# Side-chain substitutions in a minibinder against a Tox-MPTase4 protein

The target was a Tox-MPTase4 domain-containing protein from Bacillota.

Target sequence: MKSGATIQVEGTSNRLSDTMLGKNDADPFRDIYGPGRLSHPEEWNNIIKNTQEAGVEVRILDRDIMAYAPKGSGKPGQLNIYEDASISALRHEYQHFLDDKAKGFPSLDVTYEFKSRIIMELRAYMVEIKEAERIGNKELAEHLWNNYRDERQYLLENYGPVKLD

Starting minibinder sequence: MTEEDKKAFEEFKKRLEELAKKFKEAGEEEVVEIEEEIVETFFEMWRKYPFGDKVLPFLLKILEEAEQ

Structure prediction before any mutation:
């Protein structure tokens, strides 16, 4: 599955999708729980309902894309949901929505400031890692930590220190 | 939670507070290394002690403060 995909969504705040996947599965809970809509149907549906009620544009996709994309300017963002992603992937993107909402849907410059972006992704990955620890799966927790480190490295390389021309 | 666990938790909180201060003051070039030290510190304590659930809310709180 590609989570945090490189598709062109407005103001994207995606999990790193890849798929780096040759070696690091982006949605390792998929092997544990299967599709979240089947394993956790009430929570899955409640997350969608809560985001829709807040004004988020929700899109259900048949492609392996999981992304909450902030819109800025006080506007709720867009939530892209791969229909067969795990509940853990959805929880990750939901955390991005909760962060965006708690800050009042700030401008994209604020949202994508590098230190803020790193902390935002850490918070979202910690939601997943906490569940891996709750069920006693150390290998899954380590996998998710490595996915976070890969995402942080991607962010550094693409959005890190300002370079002089 | 034992008295030894409480002392370890307080020491852990102090370590994270110091690292968060460094994180807040760091430029972008330095911040990844400091954040990795924060992550490793958290992971060490989480594996070693039964109070991991109590540590996560604290970590997230101090990182939110360091965003400022």

All structures and changes in binding described here came from computation, and none was measured.

## Trial 1. Position 23

Changing F to N at position 23 ranked worse than the starting design, which remained the template, the best design so far. In the binder's first helix, F23 had rested against target K115 and I119 and formed a backbone hydrogen bond with K115. The asparagine could not be placed reliably, but a small polar amide was probably a poor replacement for a ring covering nonpolar surface.

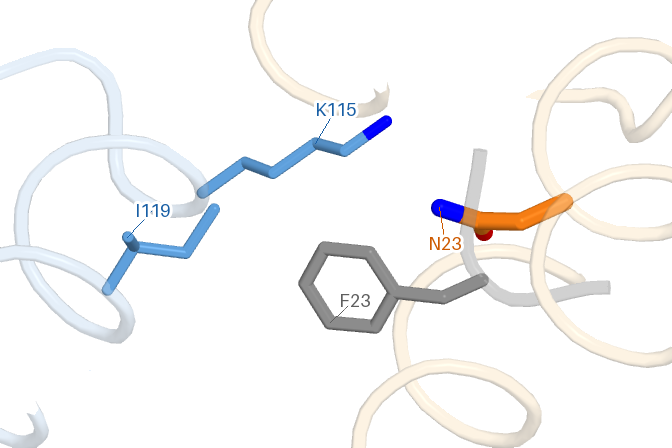
F to N at position 23, with the old side chain in gray, the new one in orange, and target K115 and I119 in blue. Here and below, any dashes link polar atoms that lie close in one sampled model; the text follows the consensus of the predictions, so the two can differ.

## Trial 2. Position 43

The substitution of F to R at position 43 was expected to enhance affinity greatly, and the variant became the template. F43, in the second helix, had lain against target E142 and W145. Arginine kept the W145 contact and formed a salt bridge with E142, a pairing that apparently outweighed the nearby positive charge of target R149. Binder W46 also gained contact with target M126 and K130.

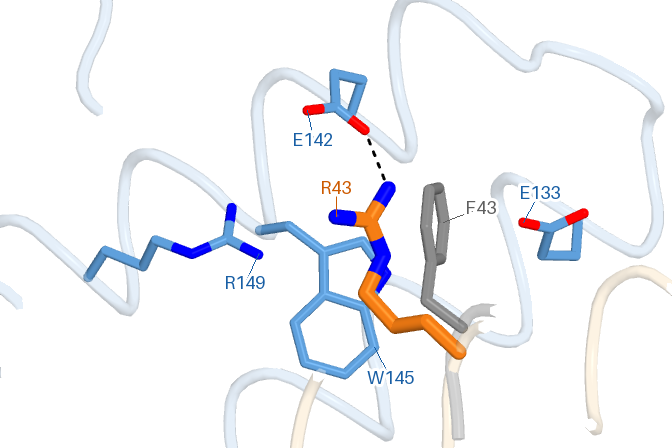
F to R at position 43, shown with target E133, E142, W145 and R149.

## Trial 3. Position 42

With F to Q at position 42, the modelled interface deteriorated sharply, so the template stood. From the second helix, either side chain touched target M126 and W145. The contacts alone did not explain the loss, although a polar amide may have suited these hydrophobic neighbors less well.

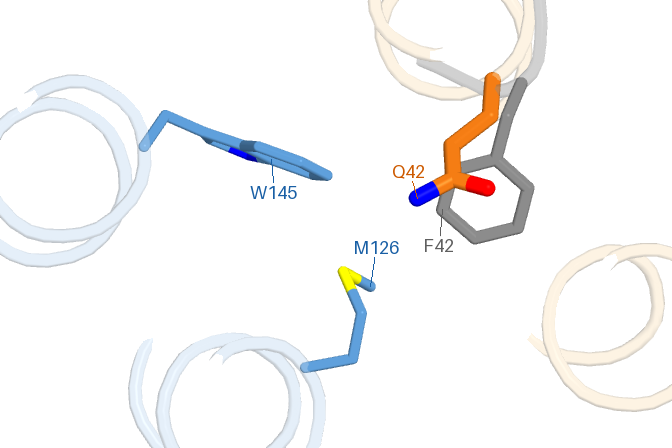
F to Q at position 42, beside target M126 and W145.

## Trial 4. Position 36

E to Y at position 36 ranked far lower and was not retained. E36, in the second helix, had lain along target R149 and R152 and formed salt bridges with them. The placement of tyrosine was uncertain, but removing a negative charge beside these arginines was a plausible cause.

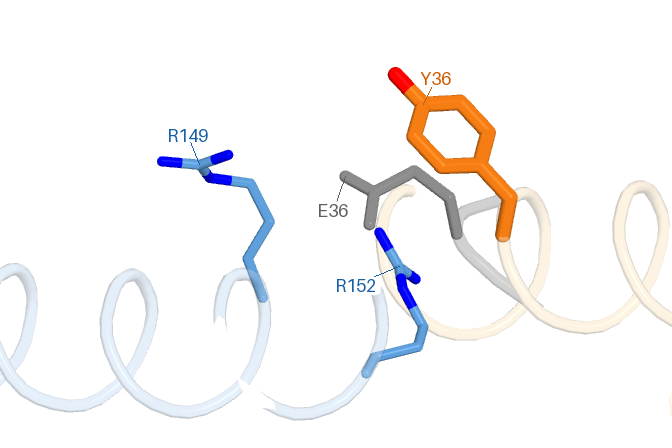
E to Y at position 36, with target R149 and R152.

## Trial 5. Position 60

L to A at position 60 was predicted to be harmless but offered no gain, and the template kept leucine. This third-helix residue had touched target R123, whereas alanine found no lasting partner. Binder E67 replaced binder E64 in a salt bridge with R123, and binder V39 reached target L122. The leucine contact may have been minor, or these shifts may have offset its loss.

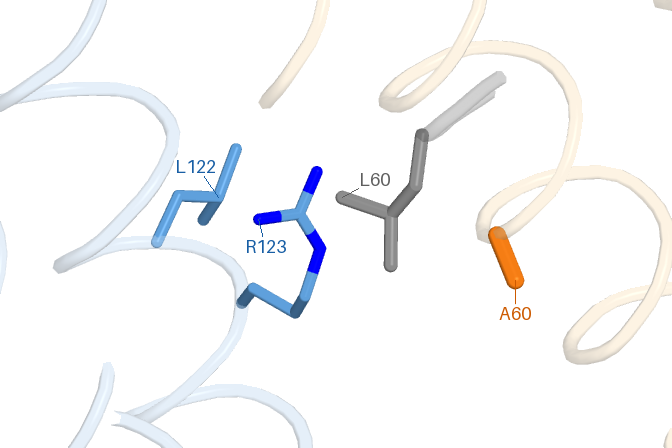
L to A at position 60, near target L122 and R123.

## Trial 6. Position 36

Changing E to W at position 36 was expected to reduce affinity greatly, and glutamate stayed. Tryptophan still lay against target R149 and R152, but the salt bridges were gone. An aromatic ring can interact favorably with arginine, yet here it seemed a poor substitute for an opposite charge.

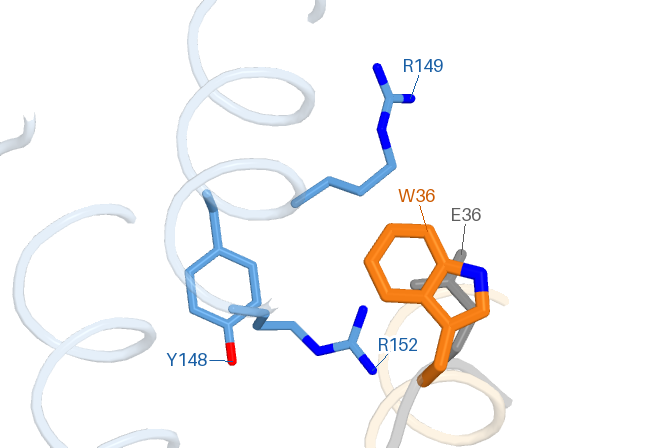
E to W at position 36, with target Y148, R149 and R152.

## Trial 7. Position 43

R to L at position 43 ranked far worse, leaving arginine in the template. Leucine preserved the contact with target W145 but could not pair with target E142. Since phenylalanine had also touched W145 and ranked well below arginine, the salt bridge was the likely distinction.

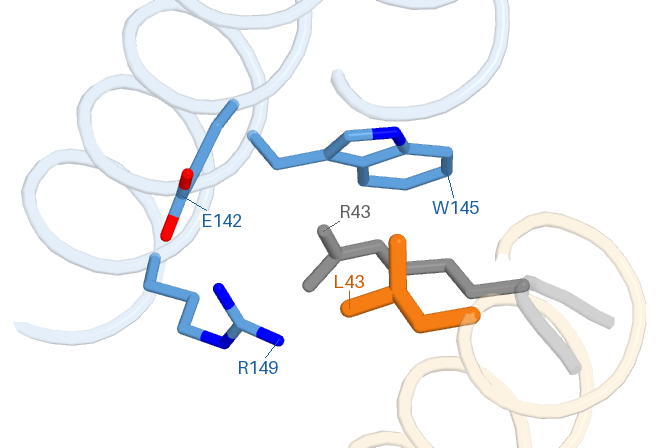
R to L at position 43, with target E142, W145 and R149.

## Trial 8. Position 40

The substitution of E to D at position 40 was predicted to be harmful and was set aside. Either acid formed a salt bridge from the second helix to target R149, but with aspartate, binder E36 lost its packing against that arginine. Being a methylene shorter, aspartate may have held R149 in a less favorable position.

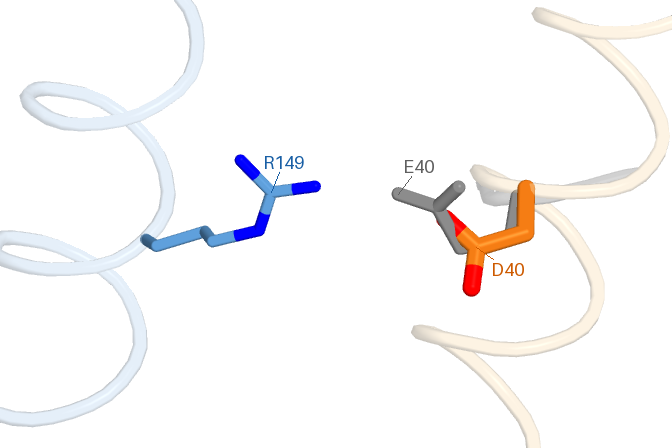
E to D at position 40, beside target R149.

## Trial 9. Position 46

W to R at position 46 left the ranking about level, and the template was unchanged. Late in the second helix, W46 had covered target M126, K130 and E133. Arginine exchanged that packing for a salt bridge with E133, apparently an even trade in this template.

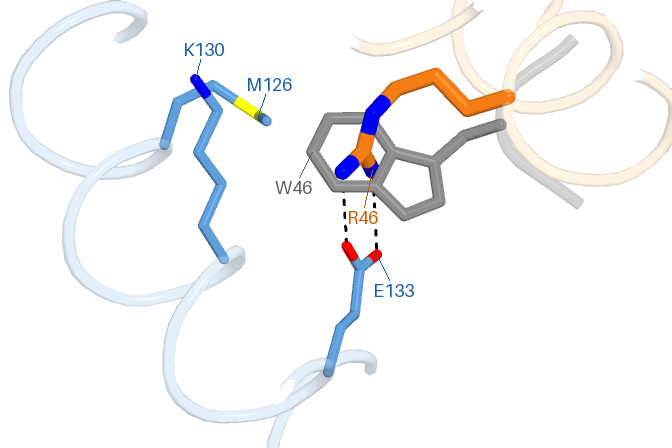
W to R at position 46, with target M126, K130 and E133.

## Trial 10. Position 57

With P to D at position 57, the design ranked higher and became the template, now carrying R43 and D57. Neither proline nor aspartate touched the target consistently. Binder V32 and L56 lost contact with target F114 and K130, respectively, so the contacts did not account for the gain. Removing proline may have relaxed the third helix, or the added charge may have attracted basic target residues from a distance.

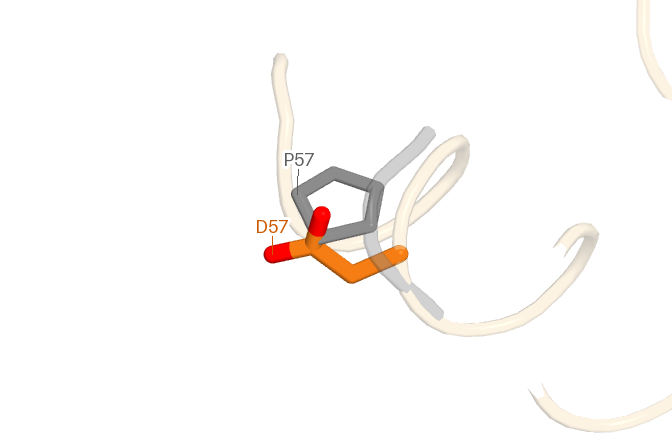
P to D at position 57, with no target residue near enough to be drawn.

## Trial 11. Position 42

F to M at position 42 was predicted to be very harmful and was not carried forward. Like phenylalanine, methionine met target M126 and W145, leaving no obvious missing contact to blame. Its flexible chain may have fitted less well than the rigid ring. Hydrophobic character alone did not appear sufficient.

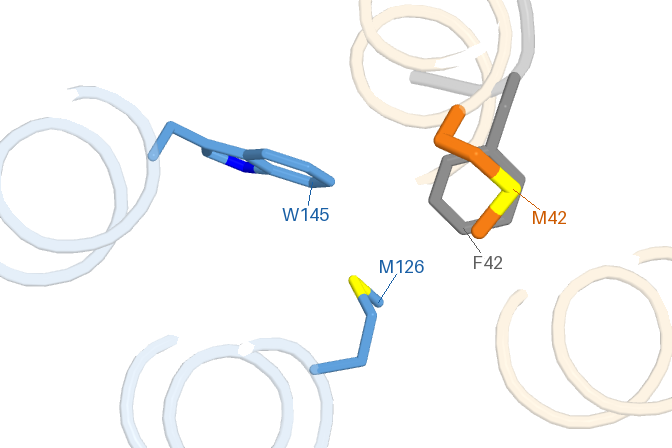
F to M at position 42, with target M126 and W145.

## Trial 12. Position 36

Changing E to D at position 36 had little effect on predicted affinity, and the template retained glutamate. Aspartate maintained the salt bridges with target R149 and R152, while its packing shifted from the former to the latter. Unlike position 40, this site tolerated the shorter acid.

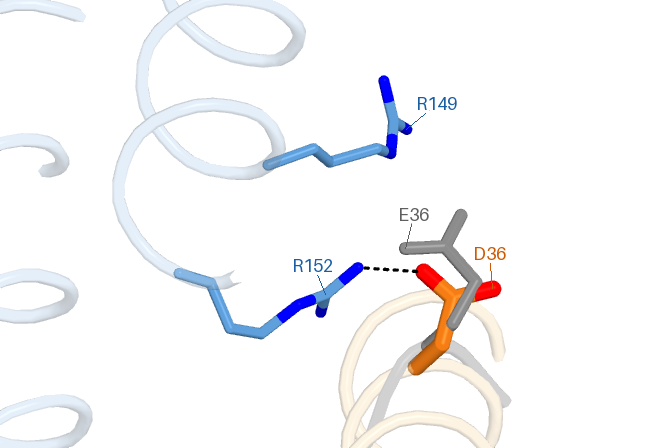
E to D at position 36, beside target R149 and R152.

## Trial 13. Position 36

The modelled interface deteriorated greatly with E to Q at position 36, and the substitution was dropped. A hydrogen bond to target R152 replaced the salt bridges with R149 and R152. Glutamine is nearly the same shape as glutamate but neutral, making this the clearest sign that charge mattered here. The aspartate, tyrosine and tryptophan variants all fitted that reading.

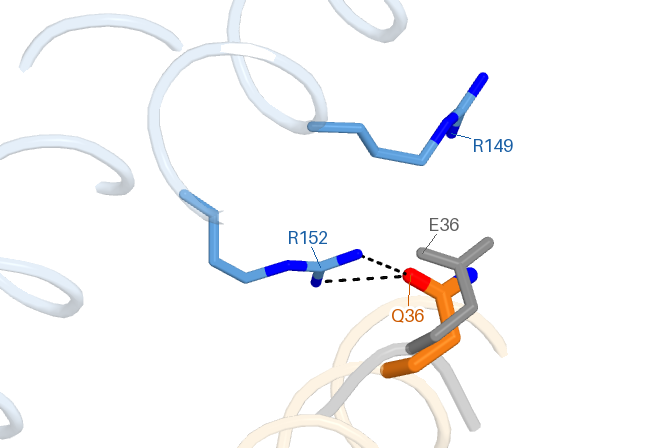
E to Q at position 36, with target R149 and R152.

## Trial 14. Position 42

F to T at position 42 improved the modelled interface and joined R43 and D57 in the template. Threonine kept the contact with target W145 but no longer reached target M126. Binder R43 gained a hydrogen bond to target N146, binder V32 regained target F114, and binder W46 left M126.

Polarity could not explain this series, since both glutamine and methionine had ranked far below phenylalanine. The short, branched threonine may have given its neighbors room to settle differently, whereas the longer chains occupied the ring's space without matching its fit.

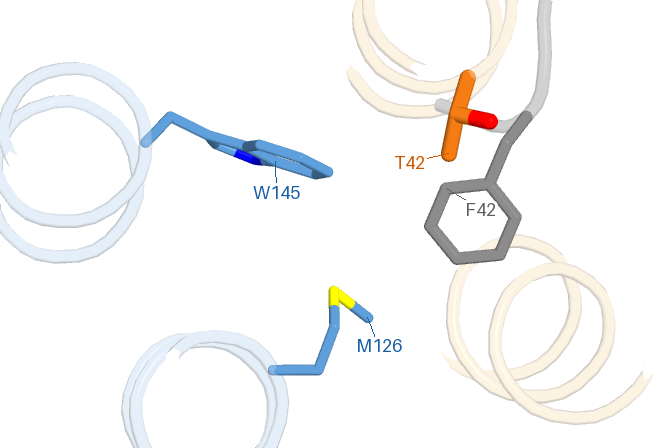
F to T at position 42, shown with target M126 and W145.

## Trial 15. Position 46

Made in the new template, W to R at position 46 ranked lower, and tryptophan stayed. By now W46 formed a hydrogen bond with target E133 and nestled against target K138, A141, E142 and W145. Arginine again paired with E133 but gave up that broader patch. The contacts of binder T42 with W145 and binder R43 with target N146 also disappeared. A substitution that had been neutral in trial 9 probably cost more because the tryptophan had taken on a different role.

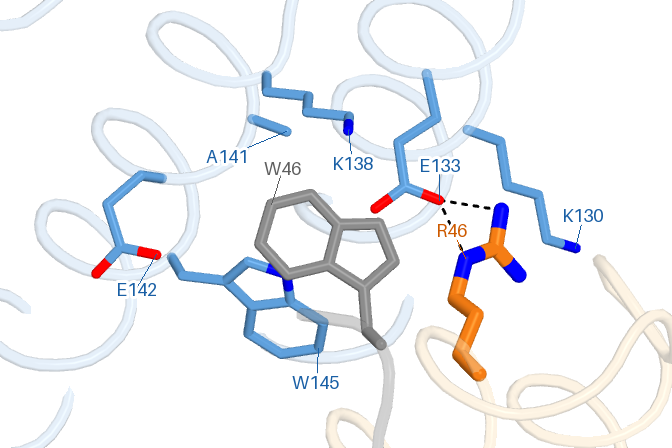
W to R at position 46, with target E133, K138, A141, E142 and W145.

## Trial 16. Position 53

D to L at position 53 was predicted to be neutral and was not adopted. In the third helix, D53 had made a backbone hydrogen bond with target E133. Leucine instead leaned against target K130 and E133, contacts that seemed to be of similar worth.

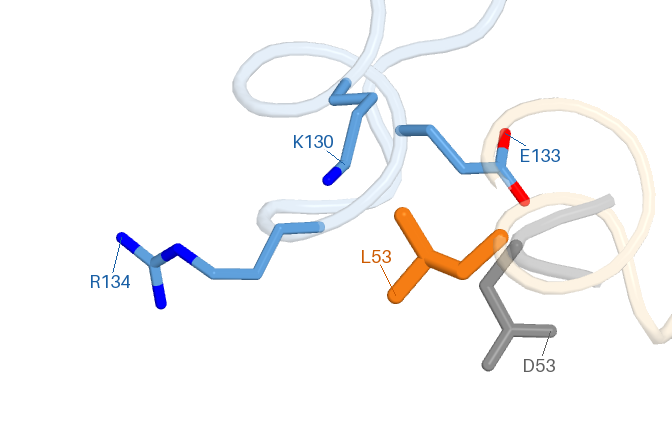
D to L at position 53, near target K130, E133 and R134.

## Trial 17. Position 35

E to W at position 35 ranked about the same as the template, which was kept. E35, in the second helix, had touched target I118, Y148 and R152, with a hydrogen bond to Y148 and a salt bridge to R152. Tryptophan also hydrogen-bonded to Y148 and spread over target I118, I119 and L122. That hydrophobic packing may have balanced the loss of the R152 salt bridge and of those from binder E36 and E40 to target R149.

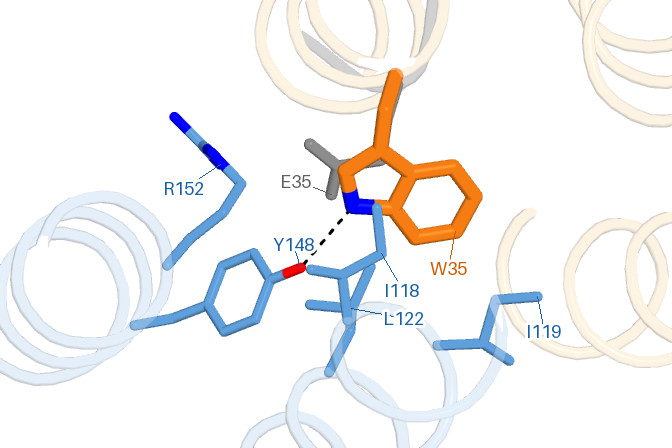
E to W at position 35, with target I118, I119, L122, Y148 and R152.

## The final design

The best design was that of trial 14, which ranked far higher than the start. It combined F to T at position 42, F to R at position 43 and P to D at position 57. In its confidently predicted interface, binder D57 formed a salt bridge with target K130, a contact that had not been established when the aspartate was introduced.

Final sequence: MTEEDKKAFEEFKKRLEELAKKFKEAGEEEVVEIEEEIVETTREMWRKYPFGDKVLDFLLKILEEAEQ

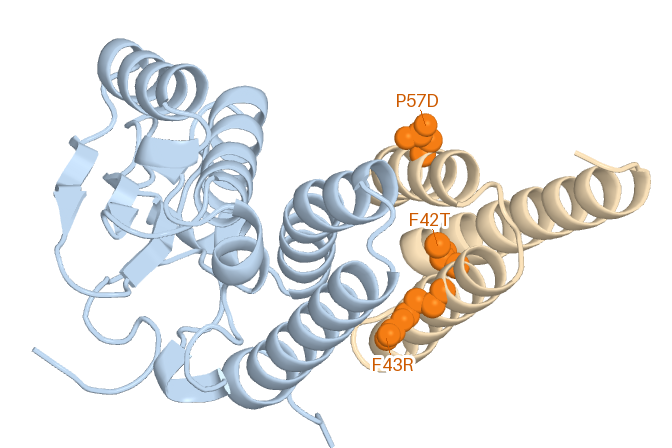
The final complex, with the target in pale blue, the binder in pale orange and side chains differing from the start as orange spheres.

## What the predictions favored

The predictions favored a second helix that matched the target's charges. This meant either acid at position 36 facing target R149 and R152, glutamate rather than aspartate at 40 facing R149, and arginine at 43 pairing with target E142 while resting on W145. They also favored phenylalanine at 23 against target K115 and I119, compact threonine at 42 together with tryptophan at 46, and aspartate over proline at 57. Positions 35, 53 and 60 each tolerated the one alternative tried.

The choices to avoid were neutral residues at 36, hydrophobic residues at 43, the long, flexible glutamine or methionine at 42, asparagine at 23, and arginine at 46 once T42 and D57 were present.